# Editing a nanobody against a Sel1 repeat family protein

Target, a Sel1 repeat family protein from Pseudomonadota: MSLQRLLKQNLLLVGLLLSCAGCAHFGLDSRADVAAENCYAYRYGDKLRRINFAQAFDWCHRSANWGDANGQTILGELYYLGLGGEKNIALATKWYAKAAKQGHAHGQYMLYRVYVNSPNLEQRQQADYWLQQATGSGYKLAVQLSNQGS

Starting nanobody, numbered sequentially along the chain: QVQLQESGGGLVMTGGSLRLSCAVSGRPSNDYFMAWFRQAPGKEREFVSGMGPYSSDTYSADSVKDRFTISRDKTKNTVYLQMNSLKPEDTAVYYCAALVGFYRLDRRDKDSYDYWGQGTQVTVSS

Predicted structure:
Amino acid sequence: MSLQRLLKQNLLLVGLLLSCAGCAHFGLDSRADVAAENCYAYRYGDKLRRINFAQAFDWCHRSANWGDANGQTILGELYYLGLGGEKNIALATKWYAKAAKQGHAHGQYMLYRVYVNSPNLEQRQQADYWLQQATGSGYKLAVQLSNQGS
Amino acid sequence: QVQLQESGGGLVMTGGSLRLSCAVSGRPSNDYFMAWFRQAPGKEREFVSGMGPYSSDTYSADSVKDRFTISRDKTKNTVYLQMNSLKPEDTAVYYCAALVGFYRLDRRDKDSYDYWGQGTQVTVSS
Repeated sequence: MSLQRLLKQNLLLVGLLLSCAGCAHFGLDSRADVAAENCYAYRYGDKLRRINFAQAFDWCHRSANWGDANGQTILGELYYLGLGGEKNIALATKWYAKAAKQGHAHGQYMLYRVYVNSPNLEQRQQADYWLQQATGSGYKLAVQLSNQGS
Repeated sequence: QVQLQESGGGLVMTGGSLRLSCAVSGRPSNDYFMAWFRQAPGKEREFVSGMGPYSSDTYSADSVKDRFTISRDKTKNTVYLQMNSLKPEDTAVYYCAALVGFYRLDRRDKDSYDYWGQGTQVTVSS
């Protein structure tokens, strides 16, 4: 479940600030929402922000640590490709796994991709499982592979 | 498994407004690129408006970009299409669609989308 953040505009700054419980209700959710949005926006660009891999890396780390599956998948991609930091397949794999376990289709497919070619036998043995999970989640490349491989 | 349920269609006069809703269940709507397509009688289904996981990432067909606005309410897990200044040529069945992931397939192409609602009829009379 994505963190649902209901911003009552800033009014409640008074309420949220005055009660730490308000921080738990809205402040933390808002910070997680902001991190997830910035992660996406700096990775792919949007109407307000241009692609900036260094910013994406920082924001996606925040988003991923808050548990956002989109942020975890994008952070995995940043490590996989070396965008905004050094390429690191082991860290990419760890973040893809976290997203995949949350049911994120792209994360599931990428975990299959890294596992199917892994020198680690235990990971290779898990590759088909993650391909099937991604297929069940509707990821088009996974569906295509499953149809061809049967 | 995600399921999509459109509502809010109906009959409206030229120049009027209508807001369509797409209730998303099974998964959070921000796991997907979400889009509205429409199909007029005798025509192919065509892209209307879409959005990525976040509201700042929106796209609309040129024919509607000044009149239609797509938005999302994460609390209700619902995507909306606000249609203003409606014209008879906007008459169609409107479909909500979801594209799994955020890879860069053509987001305006109906064949990129994985899940579809049942559609809601919008009729704009003279």

All structures and binding effects described here are computed predictions rather than measurements.

## Trial 1: phenylalanine 102 to histidine

Q: What happens when the binder's phenylalanine 102, in CDR3, changes to histidine?

A: The variant is predicted to bind more weakly, so the starting design stays. Phe102 rests against target Tyr40, Tyr44, Asn70, Thr73, Ile74 and His104. The histidine variant cannot be placed reliably, so its contacts are unknown. A smaller, more polar ring may fit this largely aromatic patch less well.

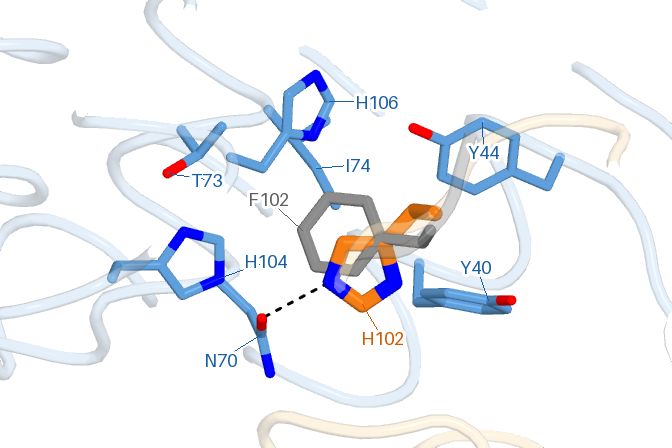
Phenylalanine 102 (gray) to histidine (orange), with target residues including Tyr40, Tyr44 and His104 in blue. Throughout, dashed lines are the polar contacts of just the one model drawn; some don't hold up in repeat predictions, and the text doesn't count them.

## Trial 2: proline 28 to methionine

Q: How does the binder fare after changing proline 28 to methionine in CDR1?

A: Predicted binding is about the same, and the edit is dropped. Neither side chain keeps a lasting contact with the target. The binder shifts: its Tyr54 gains a hydrogen bond to target Asp68, while its Lys74 loses a salt bridge to target Asp33 and its Asp111 backbone loses a hydrogen bond to target Lys140. These changes may roughly cancel.

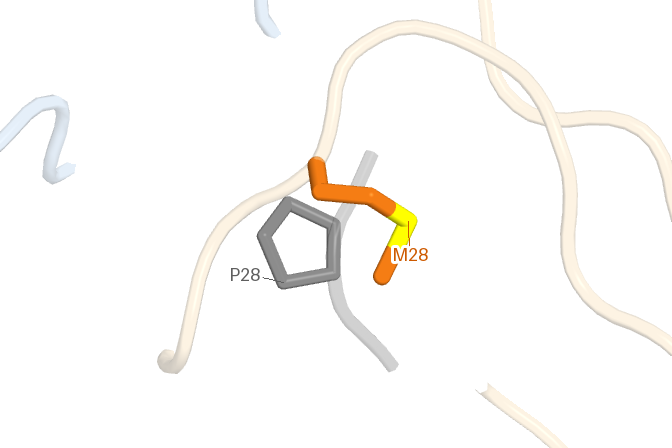
Proline 28 to methionine, with no target residue near enough to draw.

## Trial 3: aspartate 31 to threonine

Q: What follows from changing the binder's aspartate 31 to threonine in CDR1?

A: Tighter binding is predicted, and the edit is kept. Asp31 only grazes target Asn70, whereas Thr31 lightly touches both Asn70 and His104. Binder Ser56 also gains a hydrogen bond to target Arg49. Removing a charge that has no strong partner may help, though such faint contacts settle little.

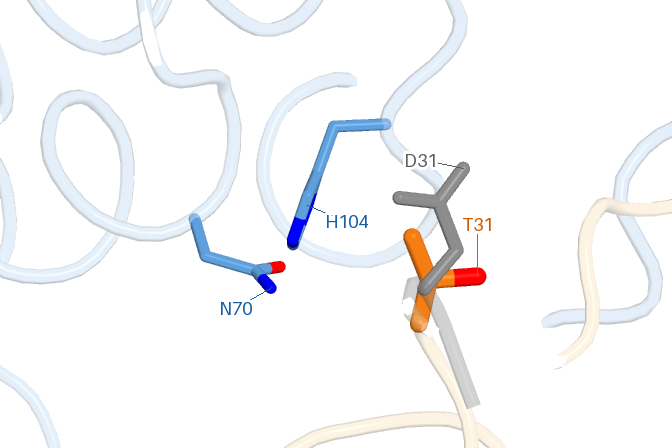
Aspartate 31 to threonine, beside target Asn70 and His104.

## Trial 4: aspartate 57 to serine, phenylalanine 102 to glycine

Q: How does the binder respond to aspartate 57 to serine in CDR2 together with phenylalanine 102 to glycine?

A: By the model, it is far less likely to bind, and both edits are discarded. Asp57 lies against target Tyr40 and hydrogen-bonds to it, while Phe102 covers its patch, now including target His106. The variant has no dependable placement. Glycine removes the ring and may loosen the loop, but the two edits cannot be separated.

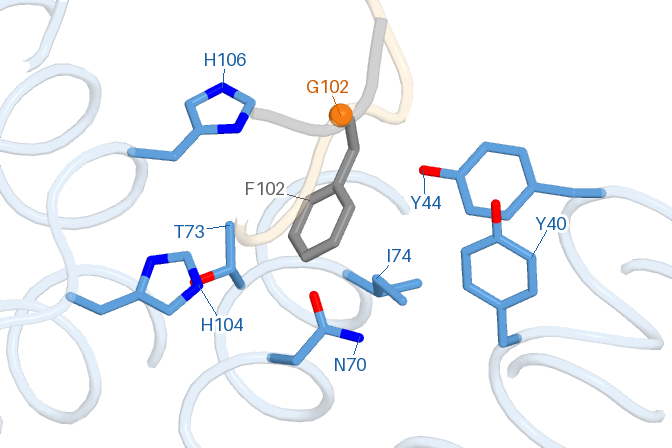
Phenylalanine 102 to glycine, near target Tyr40, Tyr44 and His106.

## Trial 5: arginine 27 to glutamine

Q: What does changing the binder's arginine 27 to glutamine in CDR1 do?

A: It leaves predicted binding essentially unchanged, so arginine stays. Arg27 hydrogen-bonds to the backbone of target Gly103 and leans on Ser137, whereas Gln27 merely brushes Gly103. Arginine's contacts therefore seem to bring little net benefit.

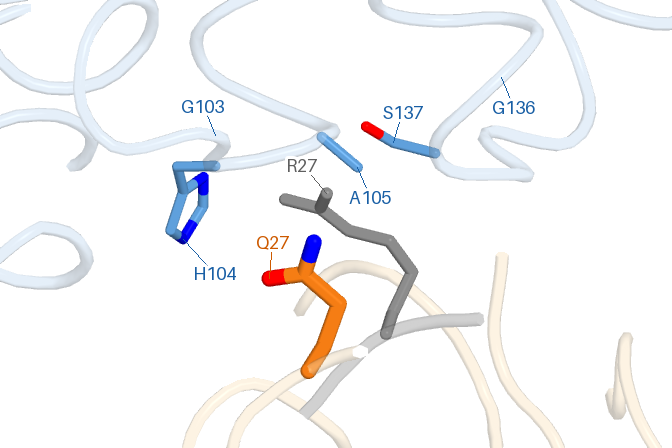
Arginine 27 to glutamine, near target Gly103 and Ser137.

## Trial 6: phenylalanine 102 to asparagine

Q: What is the effect of changing the binder's phenylalanine 102 to asparagine?

A: The variant is predicted to bind far more weakly and is set aside. Phe102 spans the target patch around Tyr40, Tyr44, Ile74 and His104, but with asparagine the model finds no trustworthy arrangement. In this version of CDR3, a short amide apparently cannot replace the ring's broad contact.

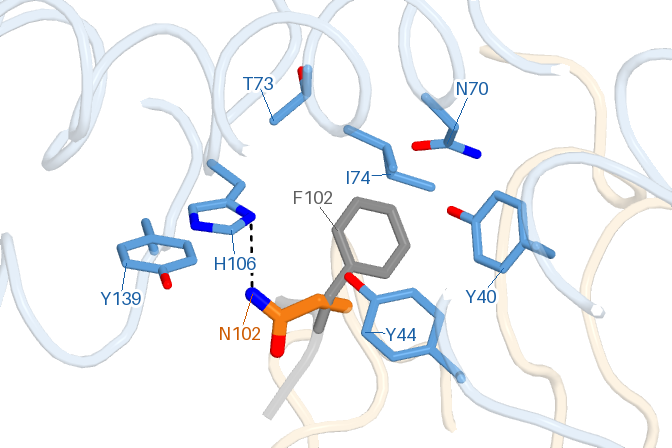
Phenylalanine 102 to asparagine, near target Tyr40, Tyr44 and Asn70.

## Trial 7: aspartate 114 to asparagine

Q: How does changing the binder's aspartate 114 to asparagine in CDR3 turn out?

A: Weaker binding is predicted, so aspartate remains. Asp114 sits against target Lys140, while Asn114 only skims target Gly138. The hydrogen bond from binder Ser56 to target Arg49 also disappears. Since the two side chains are similar in size, lost attraction to the positive lysine is a likely cause.

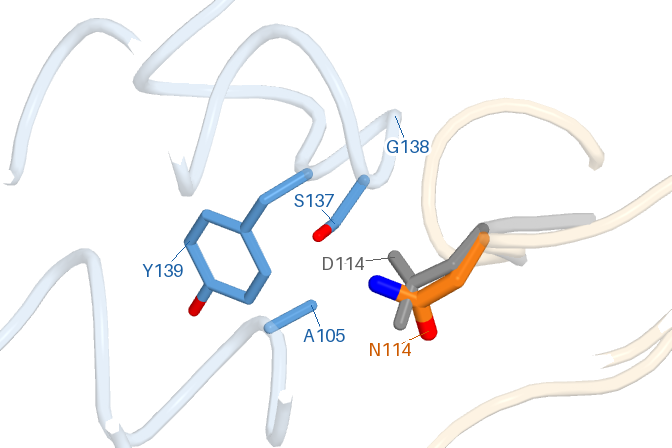
Aspartate 114 to asparagine, near target Gly138 and Tyr139.

## Trial 8: tyrosine 54 to tryptophan, glycine 101 to arginine

Q: What happens when the binder combines tyrosine 54 to tryptophan in CDR2 with glycine 101 to arginine in CDR3?

A: Binding becomes far less likely, by the model, and neither edit is kept. Tyr54 nestles against target Ala36, Glu37 and Tyr40 and hydrogen-bonds to Asn70. Binder Gly101 just reaches target Tyr139. No reliable complex emerges for the variant. Both replacements are bulkier, and either could crowd the interface.

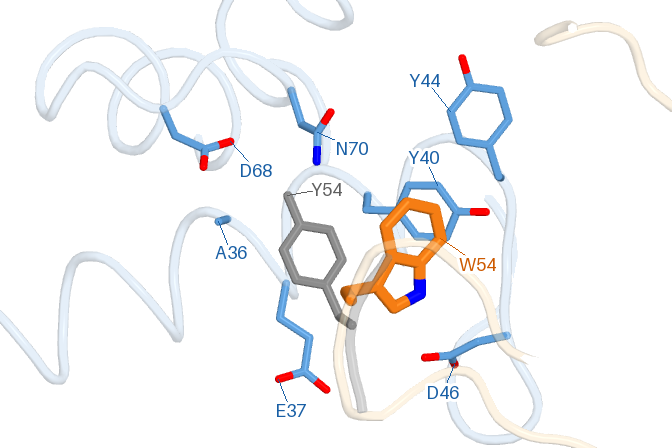
Tyrosine 54 to tryptophan, overlaid near target Ala36, Glu37, Tyr40 and Asn70.

## Trial 9: threonine 58 to proline

Q: What comes of changing the binder's threonine 58 to proline in CDR2?

A: The model predicts much weaker binding, so threonine stays. Thr58 hydrogen-bonds to target Lys47, while the proline variant's position is uncertain. Proline has neither a hydroxyl nor a backbone amide hydrogen, and its ring may distort this stretch of CDR2.

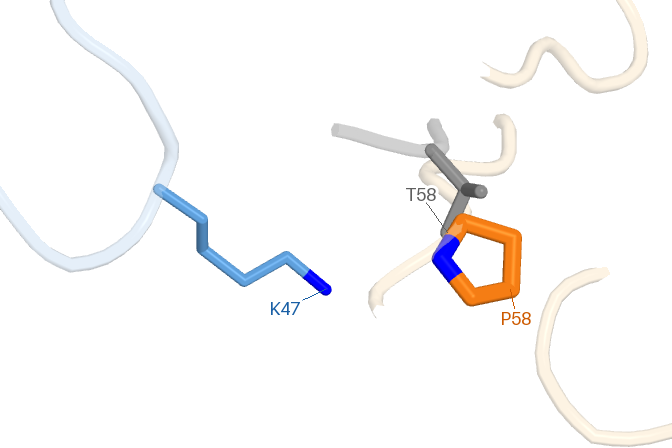
Threonine 58 to proline, beside target Lys47.

## Trial 10: tyrosine 54 to methionine, serine 56 to valine

Q: How does the binder fare with two CDR2 edits, tyrosine 54 to methionine and serine 56 to valine?

A: It is predicted to bind far more weakly, and the pair is dropped. Tyr54 supplies ring contacts and a hydrogen bond to target Asn70, and binder Ser56 hydrogen-bonds to target Glu37 and Arg49. The variant cannot be positioned with confidence. Each edit removes a hydroxyl, which may suit this polar surface poorly, but their shares are unknown.

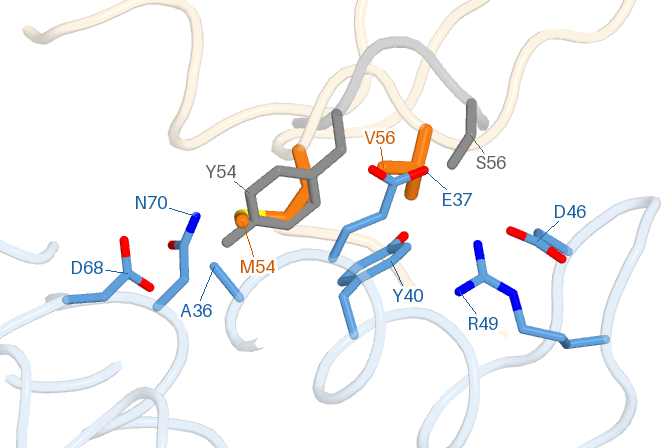
Tyrosine 54 to methionine and serine 56 to valine, overlaid near target Glu37, Tyr40, Arg49 and Asn70.

## Trial 11: aspartate 57 to serine, phenylalanine 102 to leucine

Q: What results from pairing aspartate 57 to serine with phenylalanine 102 to leucine in the binder?

A: This variant is far less likely to bind, by the model, and is discarded. Both original residues touch target Tyr40, and the replacements yield no convincing complex. Leucine is hydrophobic but lacks a flat ring, which may matter. Losing Asp57's hydrogen bond could also be responsible.

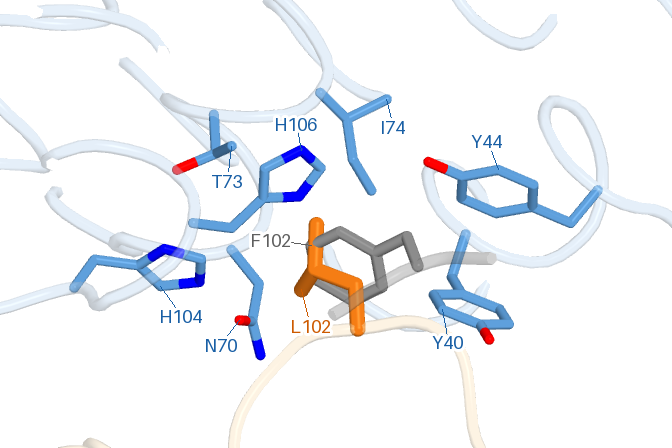
Phenylalanine 102 to leucine, near target Tyr40, Tyr44 and Ile74.

## Trial 12: arginine 27 to asparagine

Q: What does changing the binder's arginine 27 to asparagine do?

A: The variant is predicted to bind more tightly, so Asn27 joins Thr31 in the best design so far. Position 27 still rests on target Ser137, but its hydrogen bond moves from the backbone of Gly103 to that of Ser137. Binder Asn30 gains hydrogen bonds to the backbones of target Gly103 and Ala105 and settles against Ala105. Binder Ser56 and Thr58 lose hydrogen bonds to target Arg49 and Lys47, respectively.

Glutamine made no clear difference, so removing the charge seems insufficient. The shorter amide may let CDR1 fit the target backbone more closely.

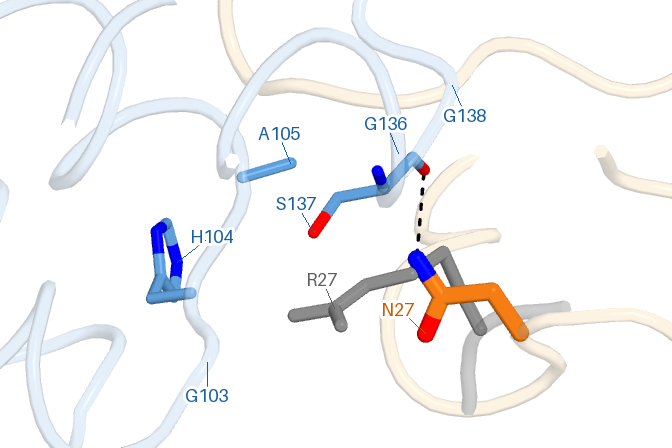
Arginine 27 to asparagine, near target Gly103, Ala105 and Ser137.

## Trial 13: tyrosine 103 to arginine, arginine 108 to serine

Q: How does the binder respond to tyrosine 103 to arginine plus arginine 108 to serine, both in CDR3?

A: It is more likely to bind, by the model, and both edits carry forward. Tyr103 lies against target Tyr139, whereas Arg103 has no stable partner. Position 108 has none before or after. Binder Phe102 picks up contact with target Thr73 and a backbone hydrogen bond to target His106, while the binder's Thr58 backbone loses its bond to target Lys47. The edited residues' own contacts do not explain the gain, and neither edit can be credited alone.

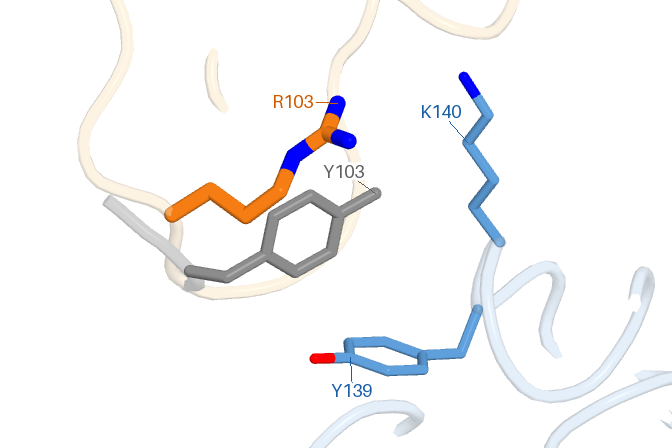
Tyrosine 103 to arginine, near target Tyr139 and Lys140.

## Trial 14: phenylalanine 102 to asparagine, leucine 105 to proline

Q: What happens when phenylalanine 102 to asparagine accompanies leucine 105 to proline in the binder's CDR3?

A: Tighter binding is predicted, making this the best design so far. The binder shifts, exchanging Phe102's broad contact for a more polar arrangement. Asn102 touches target Tyr40 and Tyr44, hydrogen-bonds to Asn70, and bonds through its backbone to Tyr40. Neither Leu105 nor Pro105 steadily touches the target.

Binder Asn27 and Thr31 now rest on target Gly103 and Asn70, respectively, and binder Arg104 hydrogen-bonds to the backbone of target Gly45. Binder Phe33 loses its contact with target Tyr40, and binder Asp57 and Arg107 lose their hydrogen bonds to it.

Asparagine fared poorly in trial 6, so context appears to matter. Proline may reshape the loop to suit it, but positions 27, 103 and 108 have also changed since then.

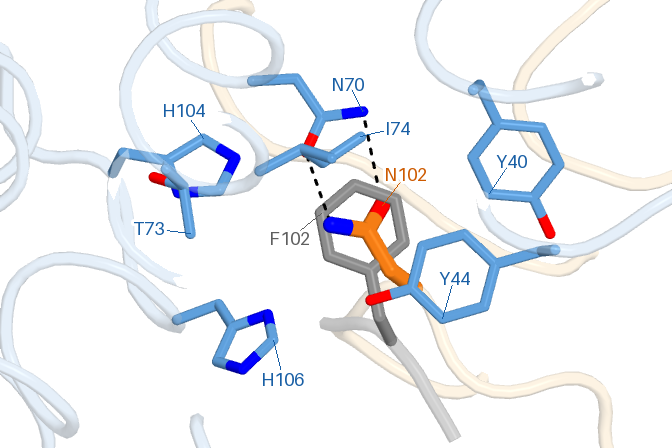
Phenylalanine 102 to asparagine, with target Tyr40, Tyr44, Asn70 and His106.

## Trial 15: threonine 58 to leucine, tyrosine 115 to leucine

Q: What follows from threonine 58 to leucine in the binder's CDR2 and tyrosine 115 to leucine in its CDR3?

A: The variant is predicted to bind more weakly, and neither edit stays. In the best design so far, the Thr58 backbone again hydrogen-bonds to target Lys47, which Leu58 hardly reaches. Tyr115 lies on target Gly138 and hydrogen-bonds to its backbone, while Leu115 has no lasting contact. Binder Gln1 also loses its backbone bond to target Gly136. New hydrogen bonds from binder Asn30 to target Gly103, and from binder Ser56 to target Asp46 and Arg49, apparently do not compensate.

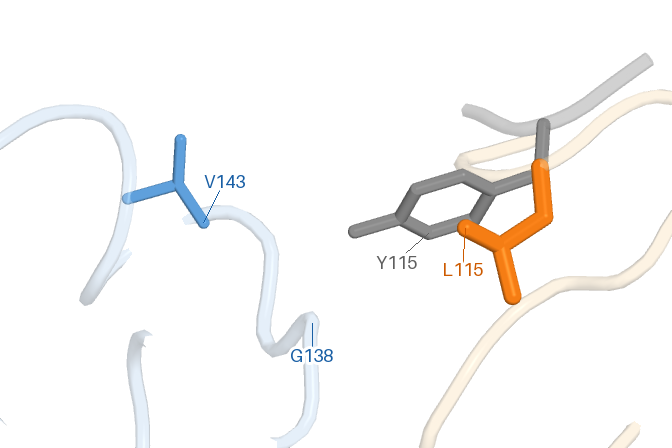
Tyrosine 115 to leucine, near target Gly138 and Val143.

## Trial 16: tyrosine 54 to leucine, tyrosine 115 to aspartate

Q: How does the binder fare with tyrosine 54 to leucine and tyrosine 115 to aspartate?

A: The model makes it far less likely to bind, so both tyrosines remain. The binder moves, and position 54 leaves target Ala36, Tyr40 and Asn70 for Asp29, Asp33 and Val34, keeping only Glu37. Asp115 loses the tyrosine's hold on target Gly138. Binder Gln1 lets go of target Gly136, and binder Asn27 of target Gln102 and Gly103.

Binder Lys74 gains a salt bridge to target Asp29, and binder Asn102 adds contacts with target Tyr44 and Thr73, seemingly too little in return. Either tyrosine may help hold the binder's orientation.

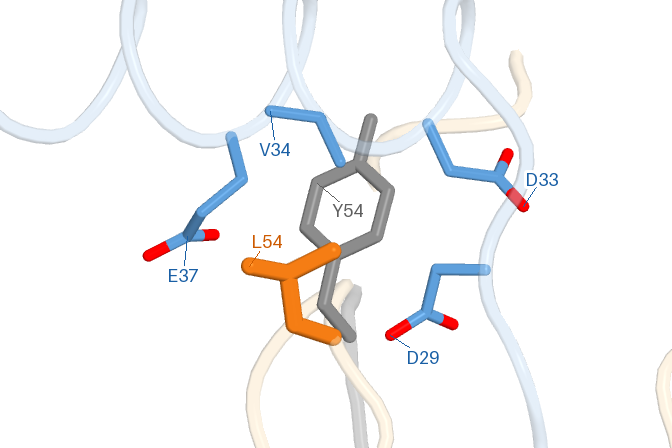
Tyrosine 54 to leucine, overlaid near target Asp29, Asp33, Val34 and Glu37.

## Trial 17: aspartate 57 to tryptophan

Q: What is the effect of changing the binder's aspartate 57 to tryptophan in CDR2?

A: Much weaker binding is predicted, and the edit is dropped. Asp57 has no regular target partner at this stage. Trp57 presses against target Asp46, and binder Phe33 regains contact with target Tyr40. These added contacts do not explain the loss, though the bulky ring might strain CDR2.

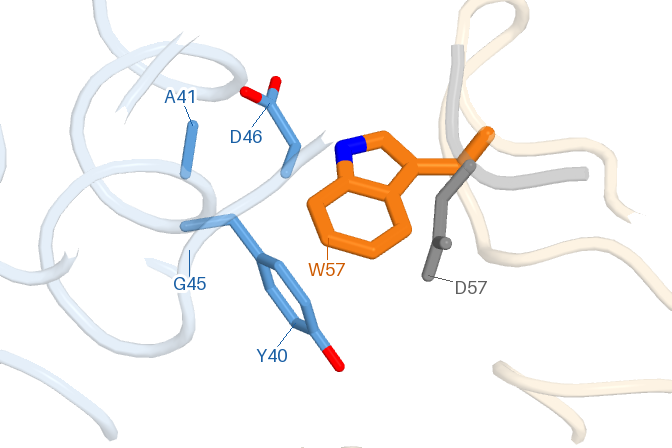
Aspartate 57 to tryptophan, near target Tyr40 and Asp46.

## The resulting design

The best design overall comes from trial 14: QVQLQESGGGLVMTGGSLRLSCAVSGNPSNTYFMAWFRQAPGKEREFVSGMGPYSSDTYSADSVKDRFTISRDKTKNTVYLQMNSLKPEDTAVYYCAALVGNRRPDRSDKDSYDYWGQGTQVTVSS

It carries arginine 27 to asparagine, aspartate 31 to threonine, phenylalanine 102 to asparagine, tyrosine 103 to arginine, leucine 105 to proline and arginine 108 to serine. It is predicted to bind far more tightly than the starting design, with moderate confidence in the modelled interface.

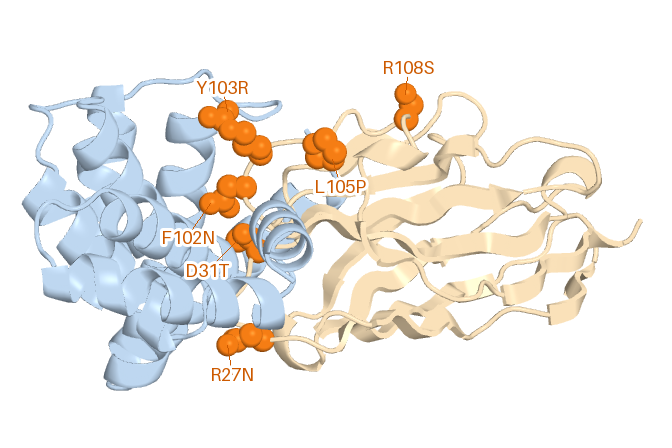
The final complex, with the target pale blue, the binder pale orange and side chains that differ from the start as orange spheres.

## What this target wants from a binder

Around target Tyr40, Tyr44 and Asn70, the predictions favor binder Tyr54, which offers both a ring and a hydrogen bond, and a residue at 102 matched to its loop. Phenylalanine does best in the original CDR3, while asparagine is favored only alongside Pro105 and the earlier retained edits.

In the binder's CDR1, the predictions favor short, neutral polar residues: Asn27 and Asn30 bond to the target backbone, and Thr31 meets target Asn70. They also favor a negative charge at binder position 114, opposite target Lys140. Keeping the binder's small, polar Ser56 and Thr58, and its Tyr115 against target Gly138, looks useful too, though that evidence comes mostly from paired edits.

The predictions disfavor proline at binder position 58, tryptophan at 57, and every tested pair that replaces Tyr54 or Tyr115. Extra contacts alone do not ensure tighter predicted binding, and an edit's effect can reverse when the residues around it change.